Mutations in a minibinder against a Paenibacillus contaminans AraC family transcriptional regulator

The starting design was an 82-residue minibinder that lay against its target, an AraC family transcriptional regulator, mainly through helices 1 and 3 and a C-terminal loop.

Target: METENLLPKILEIEARRVVGLGNIGKEHVNIAEVWPSFFSRIHEIRGRKNELETIGAMKLNDFGYLACVEVDELKDVPDGMFSFEIPKGKYVLLTHKGPLSKIGETFDKLMNWIKANNFEESNIVTVEVYDHRFKGEDEDSEFDSYIELKQINS

Starting design: QEEDEDDRIEKRLREFIREIREALNAIDDDDDNDDDYDAPLIEAVRELIEEYERNSDMSAKNVLRFLLTNLAVFMYPAIPRL

The predicted pose of the binder on its target:
Amino acid sequence: METENLLPKILEIEARRVVGLGNIGKEHVNIAEVWPSFFSRIHEIRGRKNELETIGAMKLNDFGYLACVEVDELKDVPDGMFSFEIPKGKYVLLTHKGPLSKIGETFDKLMNWIKANNFEESNIVTVEVYDHRFKGEDEDSEFDSYIELKQINS
Amino acid sequence: QEEDEDDRIEKRLREFIREIREALNAIDDDDDNDDDYDAPLIEAVRELIEEYERNSDMSAKNVLRFLLTNLAVFMYPAIPRL
Repeated sequence: METENLLPKILEIEARRVVGLGNIGKEHVNIAEVWPSFFSRIHEIRGRKNELETIGAMKLNDFGYLACVEVDELKDVPDGMFSFEIPKGKYVLLTHKGPLSKIGETFDKLMNWIKANNFEESNIVTVEVYDHRFKGEDEDSEFDSYIELKQINS
Repeated sequence: QEEDEDDRIEKRLREFIREIREALNAIDDDDDNDDDYDAPLIEAVRELIEEYERNSDMSAKNVLRFLLTNLAVFMYPAIPRL
């Protein structure tokens, strides 16, 4: 049992290049088909940096969502897919443990921690990183949630 | 500045919620869409929307994060199939 994921934690993260399906920067989102469509085509993506994880990237200011994977370089993006660069910067990480339907509790913990520690969240990026720990509504399901913090010197 | 961005997100969130309700109503009308795996997840979305409309203290950004996550991921149990 590792304690570092029991409490929110600030990380400095380098820019991450991702490729996926969804609606990043558009106003209308057909959310219900994003992940099934992505998984049917994930084999088309070359140069995945980590084949054991997938990413849900959100751009809150555009109501955008991208089901995606990290790649080594943005090259040969499949037709109809989008590339996005998750910005370098500070993020607050909290691992969500438990049913996905309770993710709101994790977001509340993150927001409360950010306020209590005198940080400000950005209006832009939230990232969810999924791997073998994710089990939907199981009590032992886990995945990592990252909220971008507002950058003062960037 | 920052209040303007928060106001814009909140205003657009109400529009997004209207779109979600229309989509959910279309599913109910089709009756062929009663696979029970998704029913508790869809109900979680409906309950959050109702709570947000009753409770002005809820964070619009957290509601948006919840909706994007739950609609995109709840409706797809295949993530472990990588």

Helix 1 gathered around target F63. Helix 3 ran across a largely hydrophobic surface that included target M58, L60 and Y65, and the loop reached target W35 and F39. All structures and binding outcomes were computed; nothing was measured. Residues below belong to the binder unless marked as the target's, and the working design is the best one up to that round.

Round 1. Carrying R12W/A72P, the binder was predicted to bind far more weakly than the working design, which was still the starting sequence. In helix 1, R12 had hydrogen-bonded to the backbone of target E27 and D62 and touched target F63. In helix 3, A72 had rested against target I31 and Y65. The variant could not be placed reliably, and this round alone could not divide the blame.

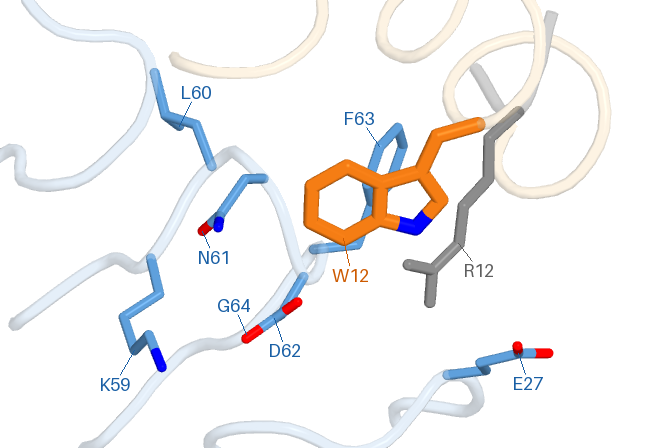
R12W near target E27, D62 and F63, with the variant overlaid on the earlier pose (old side chain gray, new orange, target residues blue). In every panel, a dashed line is a polar contact in that particular model; only those that persist from model to model count as bonds in the text.

Round 2. With F16I/L68I, the modelled complex appeared less stable than that of the working design. I68 kept the contacts of L68 with target M58 and Y65, whereas I16 lost the hold that F16 had on target I31 and F63. The shorter reach of isoleucine from helix 1 was a plausible cause, although neither mutation was tested alone.

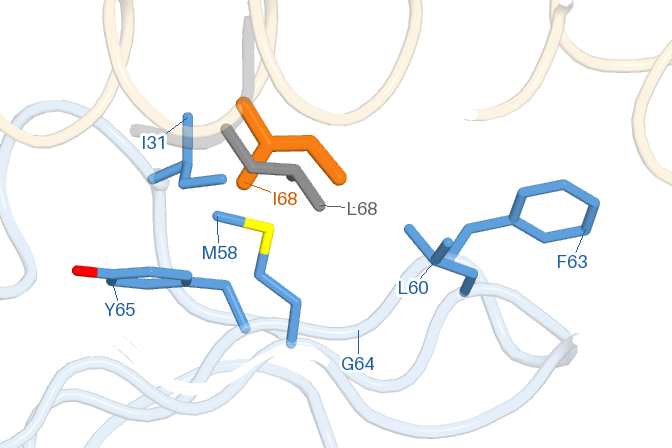
L68I beside target M58 and Y65.

Round 3. After E5F/M75A, predicted binding moved downward. E5 in helix 1 and M75 in the loop had only grazed target N123 and A32, respectively. F5 now met target N61, A75 sat against target A32, and P80 reached target F39. Those gains may have been outweighed by losses elsewhere: the R12 hydrogen bond to target D62, and the contacts of R65 with target I147 and V73 with target Y130.

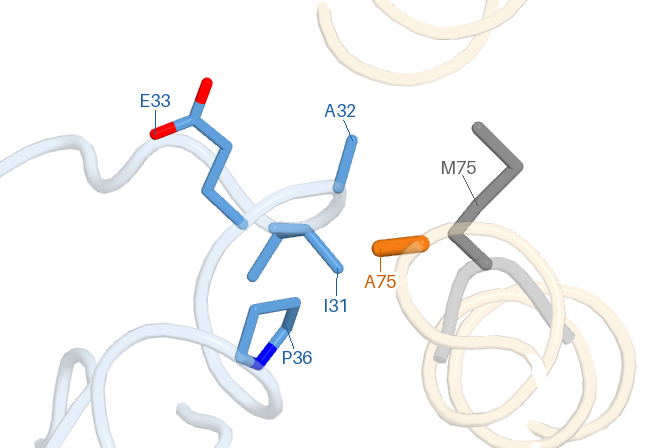
M75A near target A32 and E33.

Round 4. Bearing L64M/R65Y, the binder was expected to bind much less strongly, and no dependable pose emerged. Both positions lay in helix 3, where L64 had covered target L60 and F63. R65 had stretched across target M58, L60, F107 and I147, forming a salt bridge with target E121 and a hydrogen bond to target T126. Tyrosine lacks both the charge and the flexibility for that role, though L64M may also have contributed.

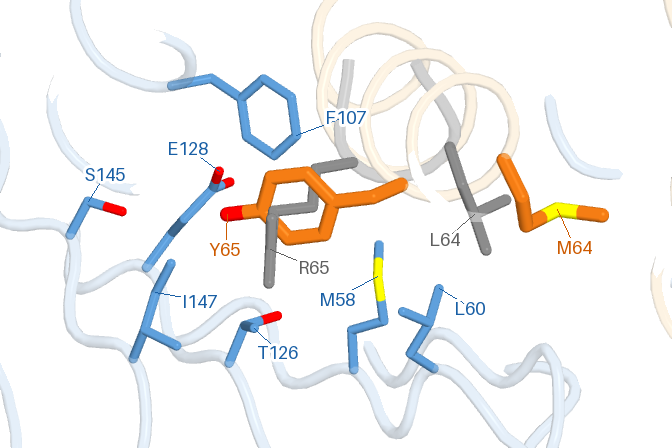
L64M/R65Y among target M58, L60, F107 and T126.

Round 5. In the R12W variant, the predicted association was far weaker than in the working design. This mutation alone was enough to leave the pose uncertain. A rigid indole probably fitted poorly where the slender arginine had passed target F63 to reach the target backbone.

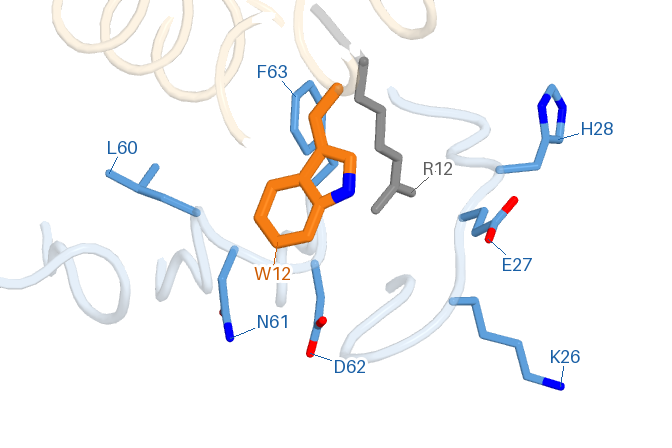
R12W overlaid on the earlier pose, near target E27, D62 and F63.

Round 6. R12S/T69V was probably indistinguishable from the working design in predicted binding, and was not kept. S12 still touched target F63 but made neither backbone hydrogen bond. In helix 3, V69 traded the threonine's hydrogen bond to target E128 and contact with target I103 for nonpolar contacts with target M58, L100 and F107. Either these hydrogen bonds were dispensable, or the new packing offset their loss.

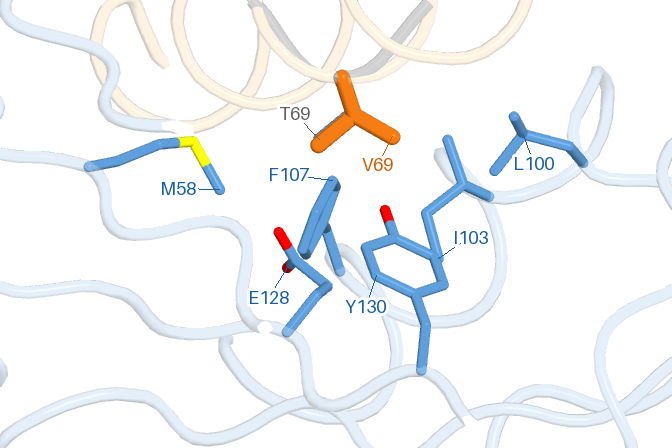
T69V among target M58, L100, F107 and E128.

Round 7. Carrying A72M/Y76V, the design was probably a weaker binder than the working design. M72 added target V34 to the alanine's contacts. In the loop, V76 kept target W35 but exchanged target F39 for target Y130 and F134. The binder shifted, perhaps to accommodate methionine. Although helix 3 gained some contacts, F16 left target F63, and R65 no longer lay against target T126 and I147.

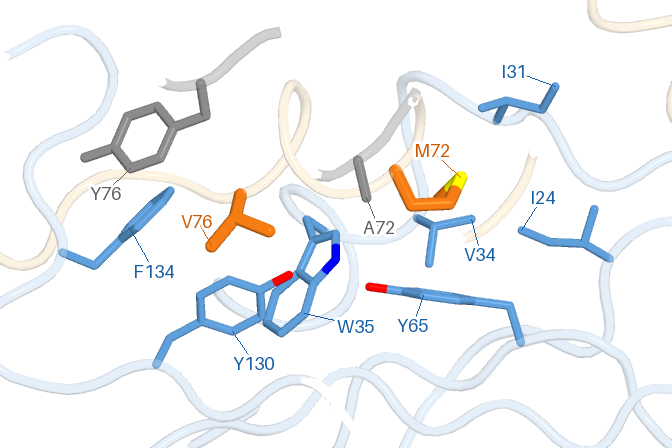
A72M/Y76V near target V34, W35, Y130 and F134, with the old binder overlaid on the new pose.

Round 8. With L64V/Y76Q, the computed complex appeared less stable. The shorter V64 retained target F63 but no longer reached target L60. Q76 touched target P36 in place of the aromatic pair, target W35 and F39, while M75 settled against target A32. Both mutations gave up hydrophobic contact, so either could have been responsible.

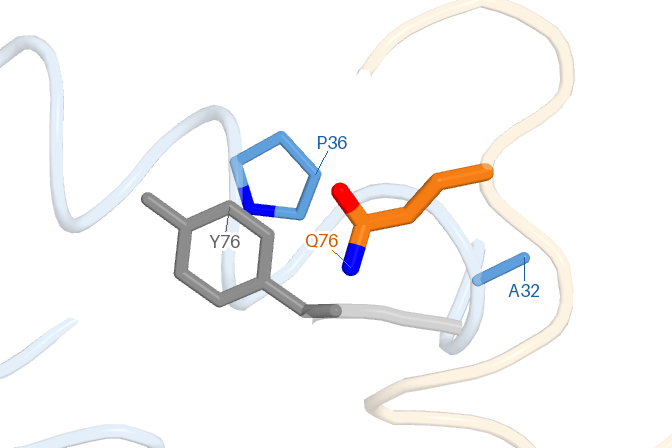
Y76Q near target A32 and P36, with the old binder overlaid on the new pose.

Round 9. After A72P alone, modelled binding moved sharply downward, with no trustworthy placement on the target. Proline lacks a backbone NH and probably distorted the end of helix 3, where alanine had fitted against target I31 and Y65. Each mutation from round 1 was therefore damaging by itself in the predictions.

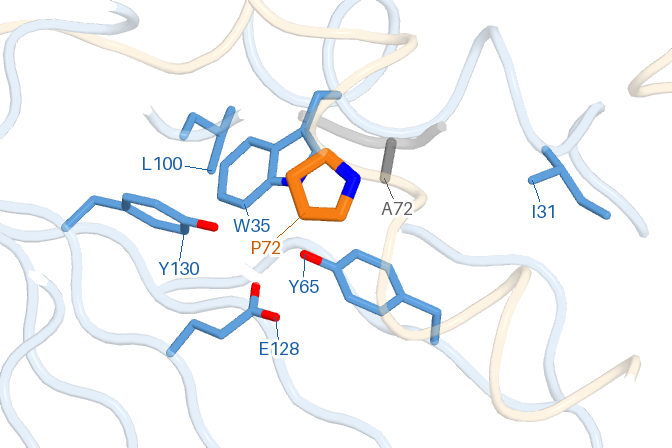
A72P near target I31, W35 and Y65.

Round 10. Bearing Y37D/V73Y, the binder was predicted to bind more strongly, and this variant became the working design. Loop position 37 made no lasting target contact as either residue. At the end of helix 3, Y73 kept the valine's contacts with target L100, Y130 and F134 and added target W35. Elsewhere, E19 hydrogen-bonded to target H28, T69 reached target L100, and P80 met target F39. The larger ring plausibly filled this aromatic site better, but its effect was not separated from that of Y37D.

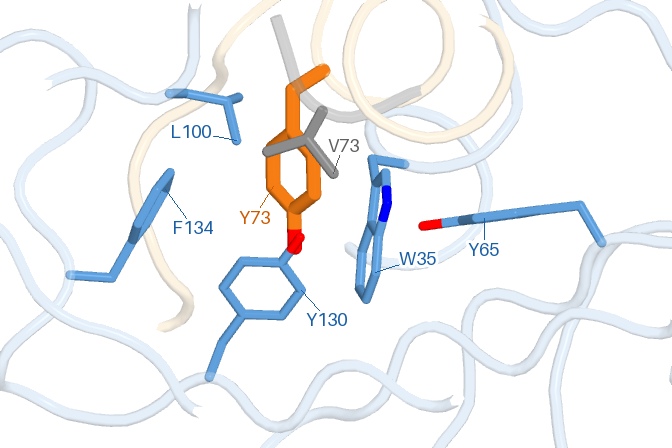
V73Y among target W35, L100, Y130 and F134.

Round 11. In the R12W/P77L variant, the predicted association was weaker than in the new working design. W12 lay against target D62 and F63 without the arginine's backbone hydrogen bond, and L77 lost the proline's faint contact with target P36. The pose shifted: L13 and F16 both left target F63, and F16 moved to target H28 and I31.

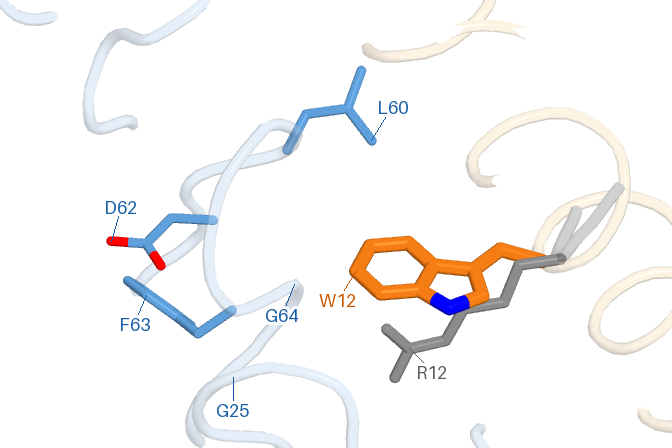
R12W near target D62 and F63, with the old binder overlaid on the new pose.

Round 12. R12W alone was predicted to be far looser than the working design. W12 turned toward target I24, G25 and G64, abandoning target D62 and F63. E15 gained a hydrogen bond to target H28, but I9 and L13 lost target F63, suggesting that the bulky ring dislodged helix 1. The contacts did not explain why the penalty had been smaller alongside P77L.

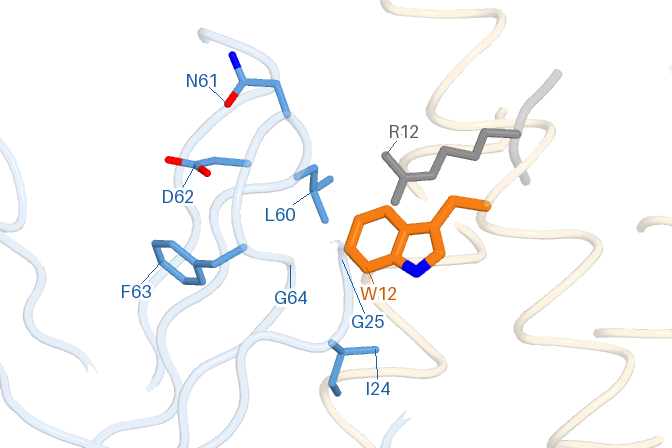
R12W near target I24, G25, F63 and G64.

Round 13. Carrying P80A, the design was probably a much weaker binder, and its position on the target became uncertain. P80 had rested against target F39. Proline both stiffens a loop and stacks well on aromatic rings, and alanine may have sacrificed both advantages.

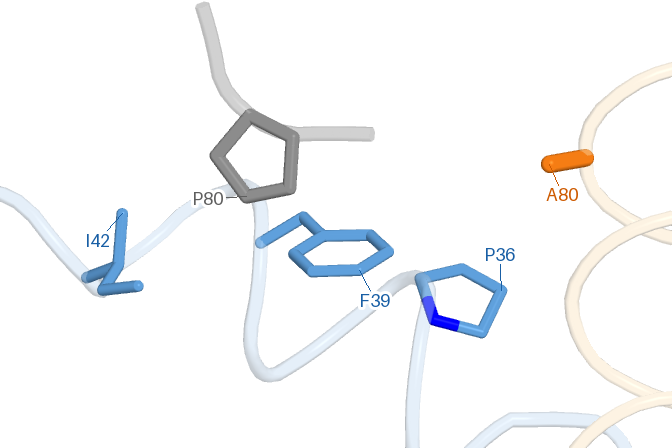
P80A overlaid on the earlier pose, near target P36 and F39.

Round 14. With L64M, the modelled complex appeared less stable. M64 kept target L60 but lost target F63, the reverse of valine in round 8. F16 gained target I31, but the contacts of L13 with target F63 and K61 with target E121 disappeared, as did the R12 hydrogen bond to target D62. Leucine seemed to have the length and branching to span both target L60 and F63.

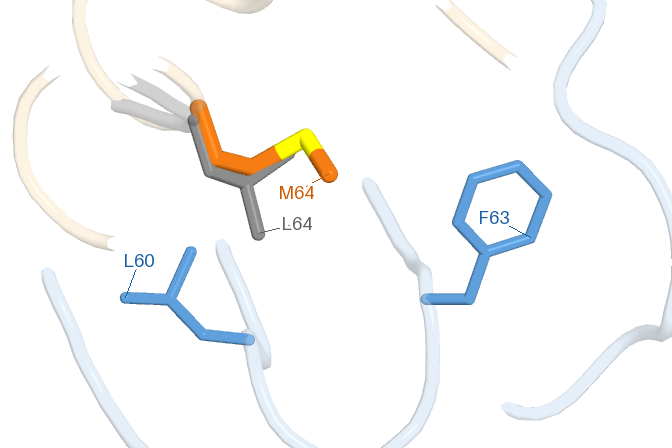
L64M beside target L60 and F63.

Round 15. After L13W, predicted binding moved steeply downward. L13 had been among the helix 1 side chains surrounding target F63. The variant yielded no credible pose, so crowding of this cluster by tryptophan remained an inference.

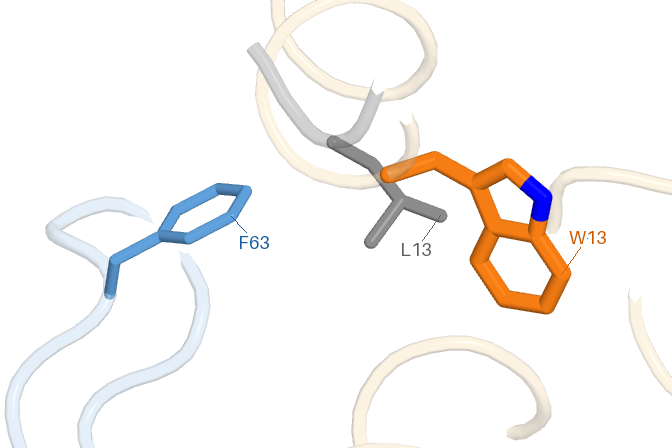
L13W overlaid on the earlier pose, beside target F63.

Round 16. Bearing P80V, the binder was expected to bind less strongly. V80 did not keep the contact with target F39. The E19 hydrogen bond to target H28 and the contact of S59 with target M111 were also lost. The penalty was milder than with alanine, but both results suggested that proline's shape mattered more than simple hydrophobicity.

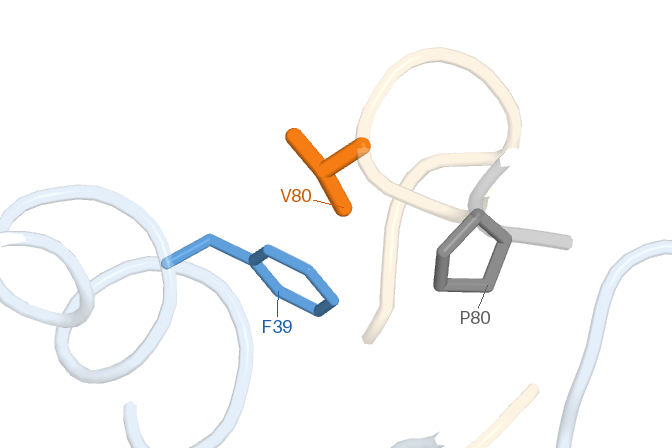
P80V near target F39, with the old binder overlaid on the new pose.

Round 17. In the N70I variant, the predicted association was stronger than in the working design, and the mutation was kept. N70 in helix 3 had only brushed target L100, S101 and I103, whereas I70 settled against target L100, a nonpolar partner probably better suited to isoleucine. L68 gained target F63, and the backbones of A72 and Y76 formed hydrogen bonds to target V34 and E33, respectively. E19 lost its bond to target H28, and T69 its contacts with target L100 and I103.

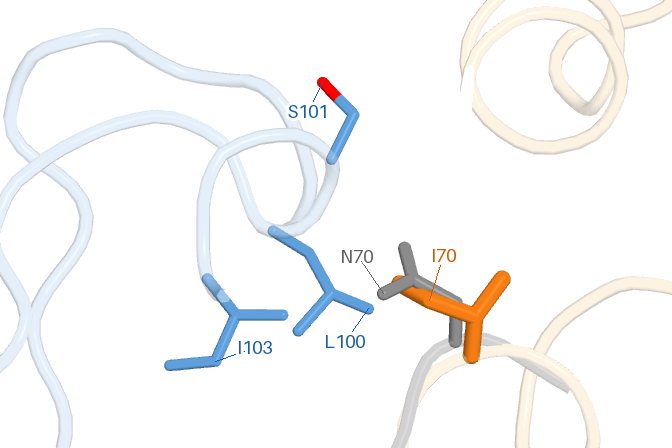
N70I beside target L100, S101 and I103.

The best design overall carried Y37D/N70I/V73Y. Its predicted binding was far better than that of the starting design, and its interface was modelled with confidence.

Final design: QEEDEDDRIEKRLREFIREIREALNAIDDDDDNDDDDDAPLIEAVRELIEEYERNSDMSAKNVLRFLLTILAYFMYPAIPRL

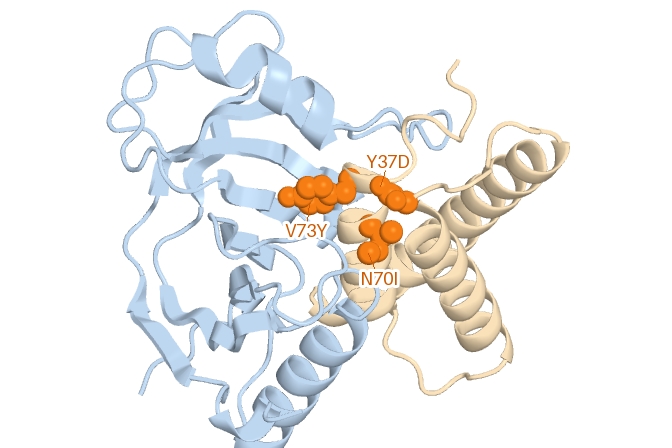
The final complex, with the target pale blue, the binder pale orange and the side chains changed from the start as orange spheres.

For this target, the predictions favored an interface carried by helix 3, with leucine at 64 spanning target L60 and F63 and alanine at 72 beside target Y65. The best design placed isoleucine at 70 against target L100 and tyrosine at 73 among target W35, Y130 and F134, although the tyrosine was only tested with Y37D. It retained K61 and R65, both paired with target E121, and the hydrophobic I9, L13, F16 and L68 around target F63. Serine at 12 and valine at 69 were tolerated together. In the loop, the predictions favored proline at 80, even though its contact with target F39 did not persist in the final model. They argued against tryptophan at 12 or 13, proline at 72, methionine at 64, and alanine or valine at 80. Replacing F16, R65 or Y76 also looked unfavorable, on the less certain evidence of paired mutations.